Side-chain choices in a minibinder for CysO-cysteine peptidase

A proline at the start of a helix marked the centre of the binding site on CysO-cysteine peptidase. The helix ran on through hydrophobic residues toward a pair of arginines, while neighbouring loops supplied aliphatic, aromatic and acidic side chains.

Target sequence: MSDAEGPAAGATRPLEIPRAHCEAMIAHCRAESPLECCGLLGGRSPRVSAFFALPNVAAQGETRYEADPIAVIEAARTLREEGKEILAIYHSHPRWQAIPSRTDLELNYWGEMPRIIVSLLSEPPEIRAWRLDPESFEELPWTLIESDG

Starting binder, 71 residues: MSEEEKEEMSYKKILELLEDDEEFFKKVGKAFTEYLKKMIKNADPKEKIRYKTVQKALKKALKDLEELANQ

The binder's first two helices lay against the target helix, and the end of helix 2 and the start of helix 3 met the target loops. All structures and binding effects here were computed, and would need experiments to confirm them. Each round mutated the incumbent, the best design up to that point, and was judged against it.

Round 1. Under D21T, interaction with the target was predicted to be strongly disfavoured. The binder's Asp21, in the loop after helix 1, had rested against target Arg80 and formed a salt bridge with it. The threonine variant could not be placed reliably on the target, plausibly because a neutral hydroxyl was a poor substitute for a carboxylate beside arginine.

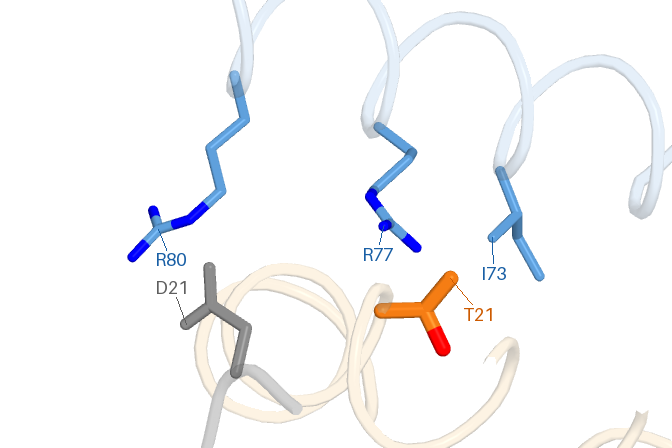
D21T laid onto the incumbent's pose, with the old side chain in gray, the new one in orange, and target Ile73, Arg77 and Arg80 in blue. In every panel, a dashed line is a polar contact in that particular model; only those that persist from model to model count as bonds in the text.

Round 2. When F24G was assessed, the binder fell far short of the incumbent in predicted binding. Phe24, on binder helix 2, had covered target Ala76, Arg77 and Arg80, and no dependable complex emerged without it. Glycine probably left that surface bare, and its flexibility may also have loosened the helix.

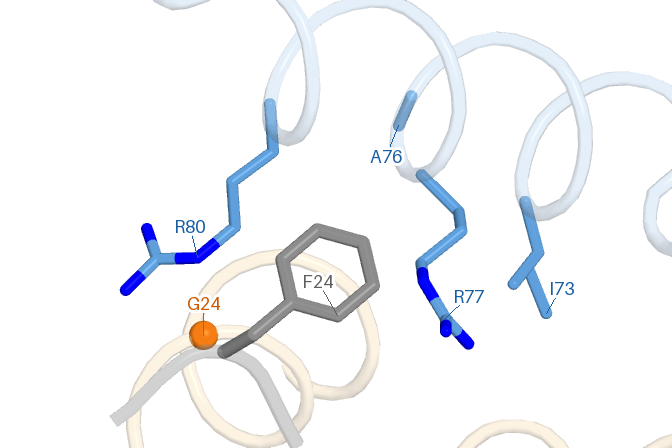
F24G superimposed on the incumbent's pose, beside target Ile73, Ala76, Arg77 and Arg80.

Round 3. Binding was modelled for D21N, which hurt it severely and left the binder's placement uncertain. Asparagine kept nearly the shape of Asp21 but lacked the charge for a salt bridge to target Arg80. Taken with the threonine result, this suggested that the charge itself mattered.

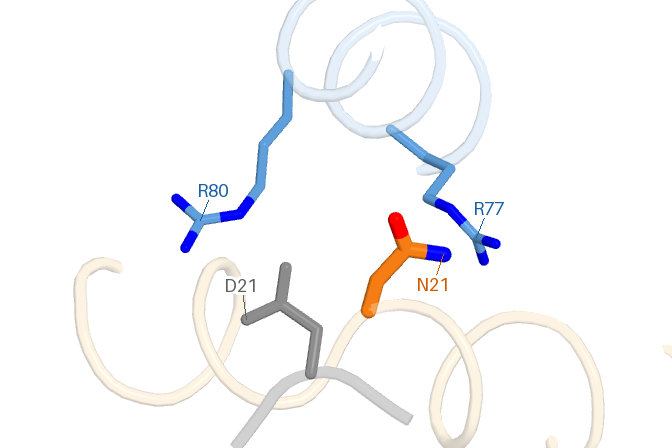
D21N overlaid on the incumbent's pose, near target Arg77 and Arg80.

Round 4. Variant L17Q behaved in the prediction as a badly compromised binder. Leu17, on binder helix 1, had nestled against target Ile73, Glu74 and Arg77, with a backbone hydrogen bond to Arg77. The variant had no well-defined binding mode, perhaps because partly burying a polar amide cost more than burying leucine's hydrocarbon.

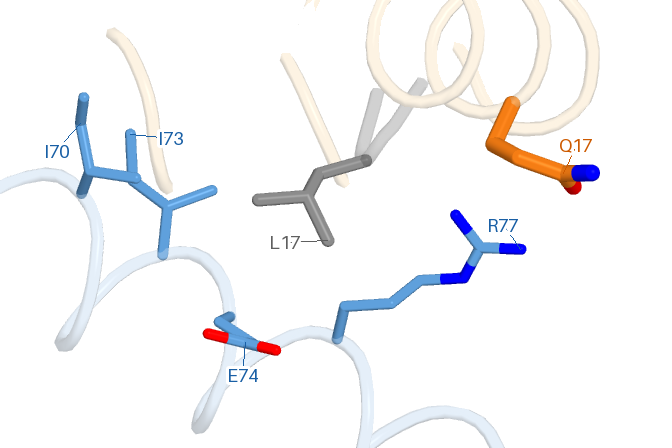
L17Q laid onto the incumbent's pose, among target Ile70, Ile73, Glu74 and Arg77.

Round 5. The computed effect of Y35D on binding was highly detrimental. From binder helix 2, Tyr35 had leaned on target Pro69 and Tyr109 and hydrogen-bonded to the backbone of Ala67. No trustworthy arrangement was found with aspartate, which was presumably too short for either job and brought charge into a largely nonpolar patch.

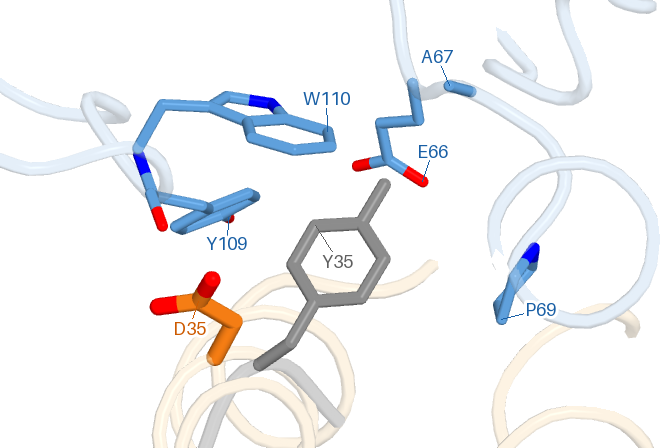
Y35D with target Ala67, Pro69, Tyr109 and Trp110.

Round 6. Much weaker binding to the target was computed for N42T. Asn42, at the end of binder helix 2, had touched target Leu107, and the variant gave no credible complex. That contact did not explain so large a loss, although a beta-branched threonine may have suited the helix end poorly.

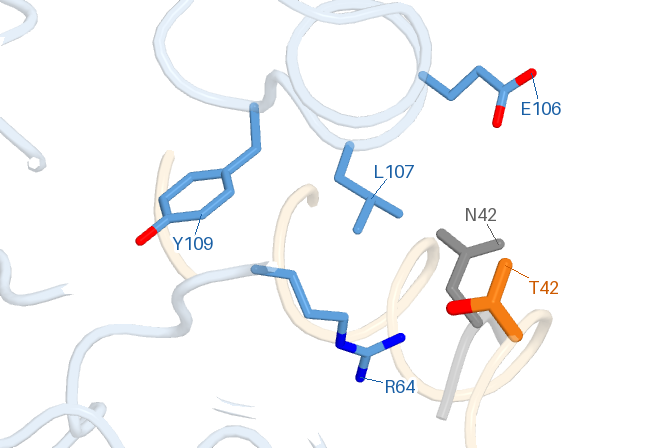
N42T beside target Arg64, Glu106, Leu107 and Tyr109.

Round 7. With S10R, association with the target was expected to be heavily disfavoured. Ser10, on binder helix 1, had only grazed target Ile70, so there was little contact to lose. The variant's position was unresolved, and a long, charged side chain may have been hard to accommodate beside the isoleucine.

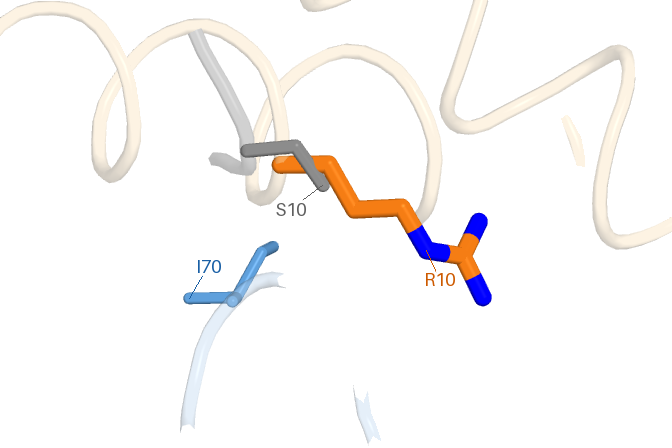
S10R next to target Ile70.

Round 8. Once E47W was assessed, the binder was predicted to underperform the incumbent. Glu47, on binder helix 3, had contacted target Ala58 and Ala59 and hydrogen-bonded to the Ala59 backbone, while lying near the like-charged Glu66. Tryptophan removed that repulsion but yielded no reliable complex, possibly because its large ring fitted the loop poorly.

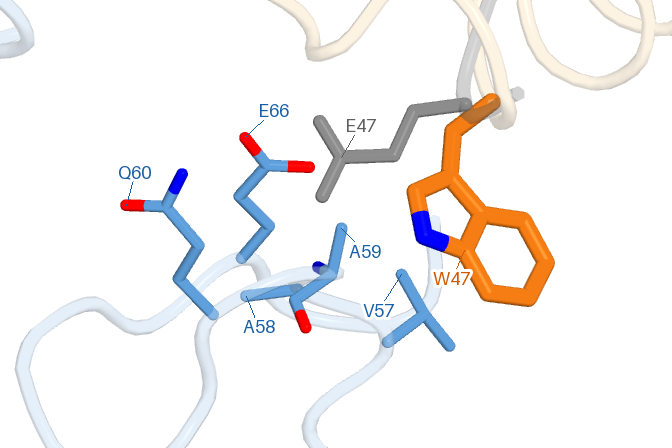
E47W with target Val57, Ala58, Ala59, Gln60 and Glu66.

Round 9. Binding was evaluated for M39Y, which greatly reduced the predicted affinity. Met39, on binder helix 2, had fitted against target Pro69 and Tyr109. The tyrosine variant could not be positioned with confidence, suggesting that a rigid ring with a polar tip could not follow the contour that flexible methionine did.

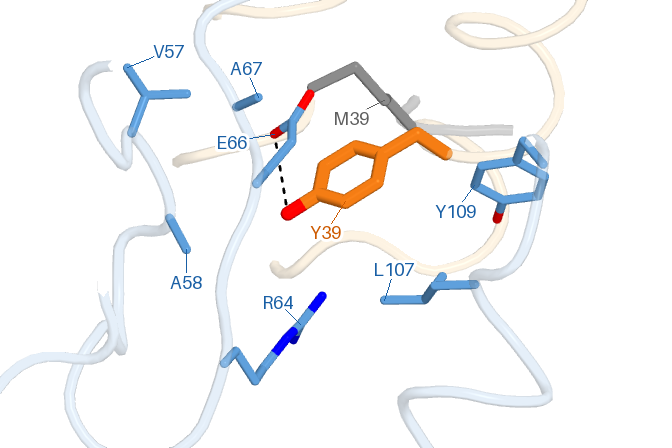
M39Y among target Arg64, Glu66, Ala67, Leu107 and Tyr109.

Round 10. Variant E23S was modelled as a far poorer binder. Glu23, early in binder helix 2, had joined Asp21 in pairing with target Arg80. Short, neutral serine could form no salt bridge, and the binding geometry became uncertain. The arginine apparently needed both acidic partners.

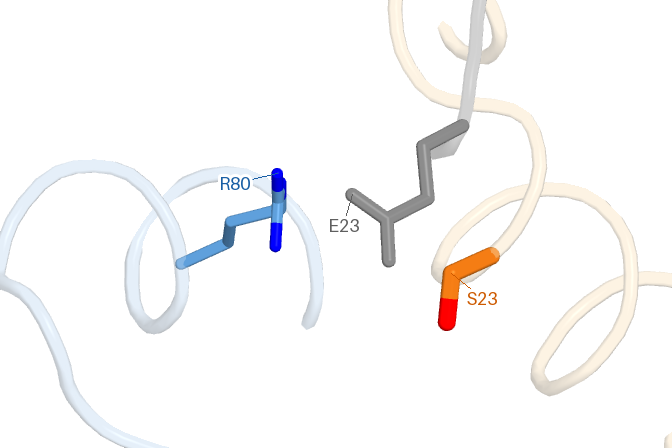
E23S opposite target Arg80.

Round 11. The effect of D44L on predicted binding was severely detrimental. Asp44, in the binder loop between helices 2 and 3, had made a hydrogen bond to target Gln60. Leucine's side chain could not, and no convincing complex remained. Aspartate often stabilizes turns, so the loop's own shape may also have suffered.

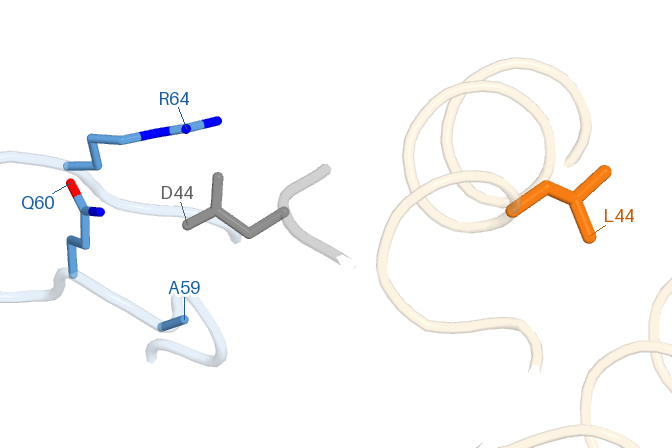
D44L superimposed on the incumbent's pose, near target Ala59, Gln60 and Arg64.

Round 12. The calculation for L18M/F32N gave much weaker binding. Leu18, on binder helix 1, had merely brushed target Ile73 and Arg77, whereas Phe32, on helix 2, had covered Pro69, Val72 and Ile73. The variant lacked a dependable orientation. A polar asparagine on that hydrophobic patch seemed the likelier cause, but neither mutation was tested alone.

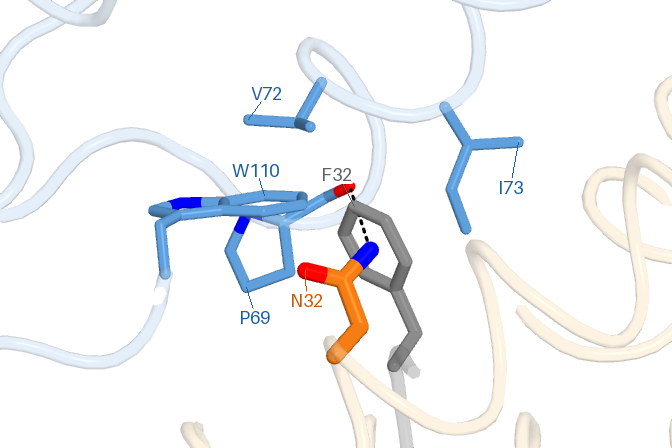
F32N facing target Pro69, Val72, Ile73 and Trp110.

Round 13. Under S10W/K38M, interaction with the target was predicted to be disfavoured. The binder's Ser10 had sat at the fringe of target Ile70, and Lys38, on helix 2, had lain against target Tyr109. The new contacts could not be established. Added bulk at position 10, lost charge at position 38, or both could have been responsible.

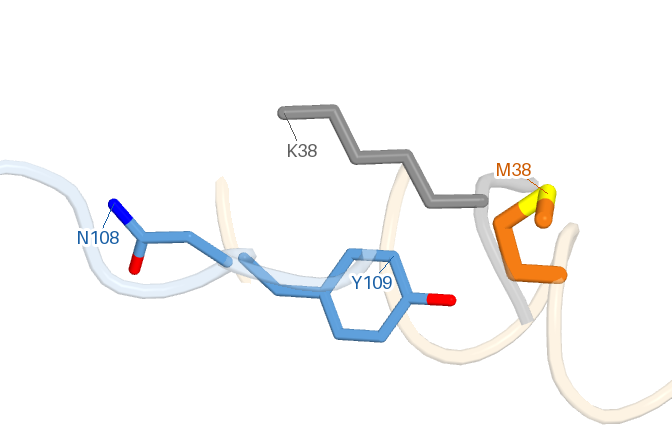
K38M beside target Asn108 and Tyr109.

Round 14. On assessment, R50L trailed the incumbent by a wide margin in computed binding. Arg50, on binder helix 3, had rested on target Val57 and donated a hydrogen bond to its backbone. The leucine variant found no clear seat on the target, which suggested a need for arginine's reach or its charged, hydrogen-bonding tip.

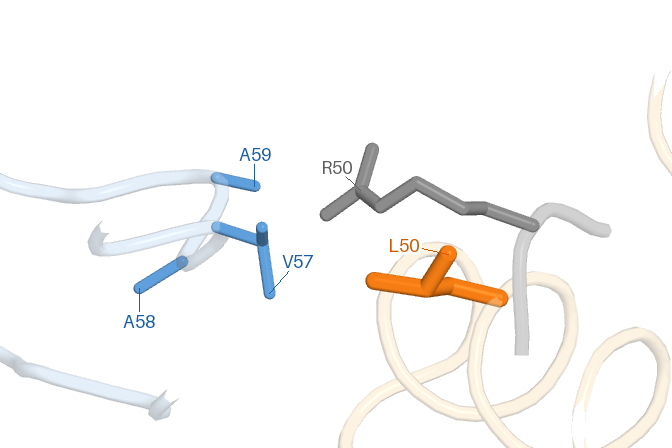
R50L near target Val57, Ala58 and Ala59.

Round 15. Binding was modelled for Y51L, which helped it greatly, and this variant replaced the starting design as the incumbent. Tyr51, on binder helix 3, had contacted target Val57 and Glu66 and hydrogen-bonded to the latter. Leucine kept only the packing against Glu66, and binder Tyr35 also lost its hydrogen bond to the target's Ala67 backbone. These losses did not explain the gain. One possibility was that a smaller, helix-favouring side chain let helix 3 settle more comfortably.

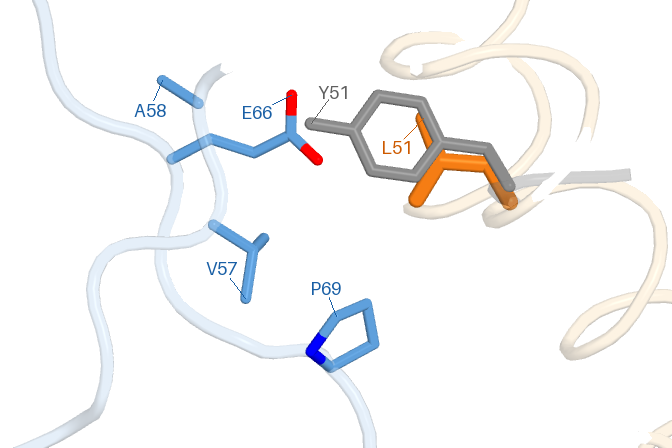
Y51L with target Val57, Ala58, Glu66 and Pro69.

Round 16. Variant D44I, built on Y51L, behaved in the prediction as a severely impaired binder and was dropped. By then the binder's Asp44 only skimmed target Ala59 and Gln60, yet isoleucine still left no reliable complex. With the Gln60 hydrogen bond already absent, the two hydrophobic replacements pointed toward a role for aspartate in shaping or solvating the loop.

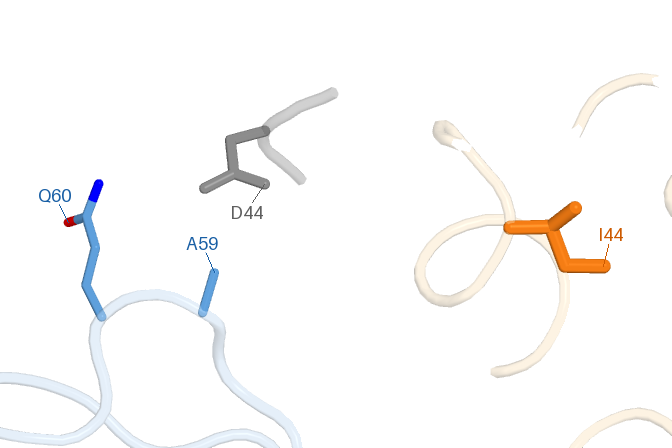
D44I overlaid on the incumbent's pose, beside target Ala59 and Gln60.

Round 17. The computed effect of F32M on binding was favourable, and the mutation was carried forward with Y51L. On binder helix 2, methionine covered target Pro69, Val72 and Ile73, just as phenylalanine had. In addition, binder Leu18 came to rest on Ile73, and Tyr35 regained its hydrogen bond to the target's Ala67 backbone. A flexible side chain that remained hydrophobic probably allowed its neighbours a closer fit.

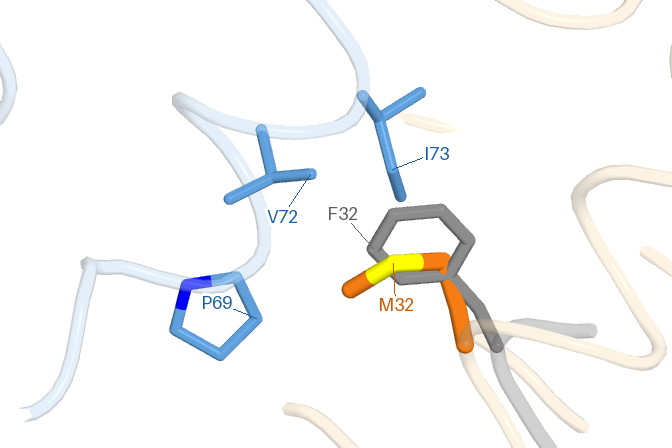
F32M facing target Pro69, Val72 and Ile73.

Round 18. Tighter binding to the target was computed for E47L/V54I, and both mutations on binder helix 3 were kept. Glu47 had touched target Ala59, whereas Leu47 met Val57, and Ile54 preserved valine's contact with target Ile70 using a larger side chain. Binder Arg50 gave up its packing on Val57 and formed a salt bridge with target Asp68, while Asp44 settled against target Ala59 and Leu51 against Pro69. Better hydrophobic coverage and less negative charge near an acidic loop were plausible reasons, but the two mutations could not be credited separately.

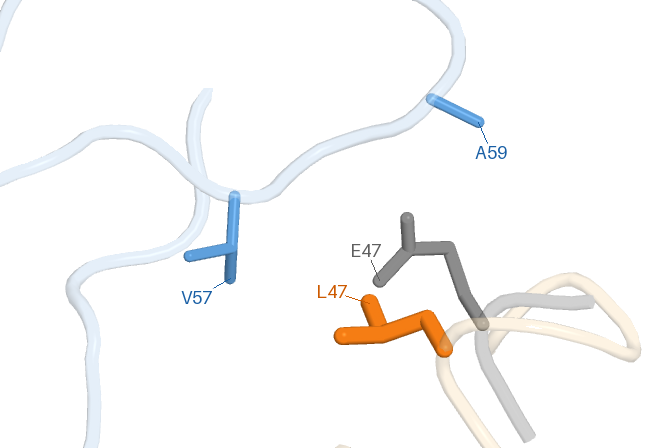
E47L beside target Val57 and Ala59.

The best design overall was F32M/E47L/Y51L/V54I, which had a confidently modelled interface and was predicted to bind far better than the start.

Final sequence: MSEEEKEEMSYKKILELLEDDEEFFKKVGKAMTEYLKKMIKNADPKLKIRLKTIQKALKKALKDLEELANQ

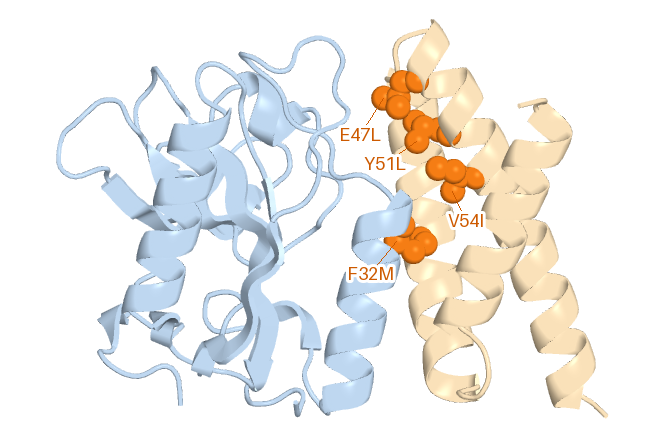
The whole final complex, with the target in pale blue, the binder in pale orange, and the side chains that differ from the start as orange spheres.

The predictions favoured a hydrophobic centre with charged partners at its edges. Along the target helix, that meant leucine at binder position 17, phenylalanine at 24, and acidic side chains at both 21 and 23 to pair with target Arg80. Around target Pro69 and Tyr109, they favoured tyrosine at 35 and flexible methionines at 32 and 39. On binder helix 3, they preferred leucine to tyrosine at 51, arginine to leucine at 50, and the combination of Leu47 and Ile54 against target Val57 and Ile70.

The changes to avoid, by the same predictions, were neutralizing the acids beside Arg80, putting polar residues or glycine into the hydrophobic contacts, and placing large rings at binder positions 39 or 47. The binder's Ser10, Asn42 and Asp44 were best left as they were among the variants tried, even though their starting contacts looked modest.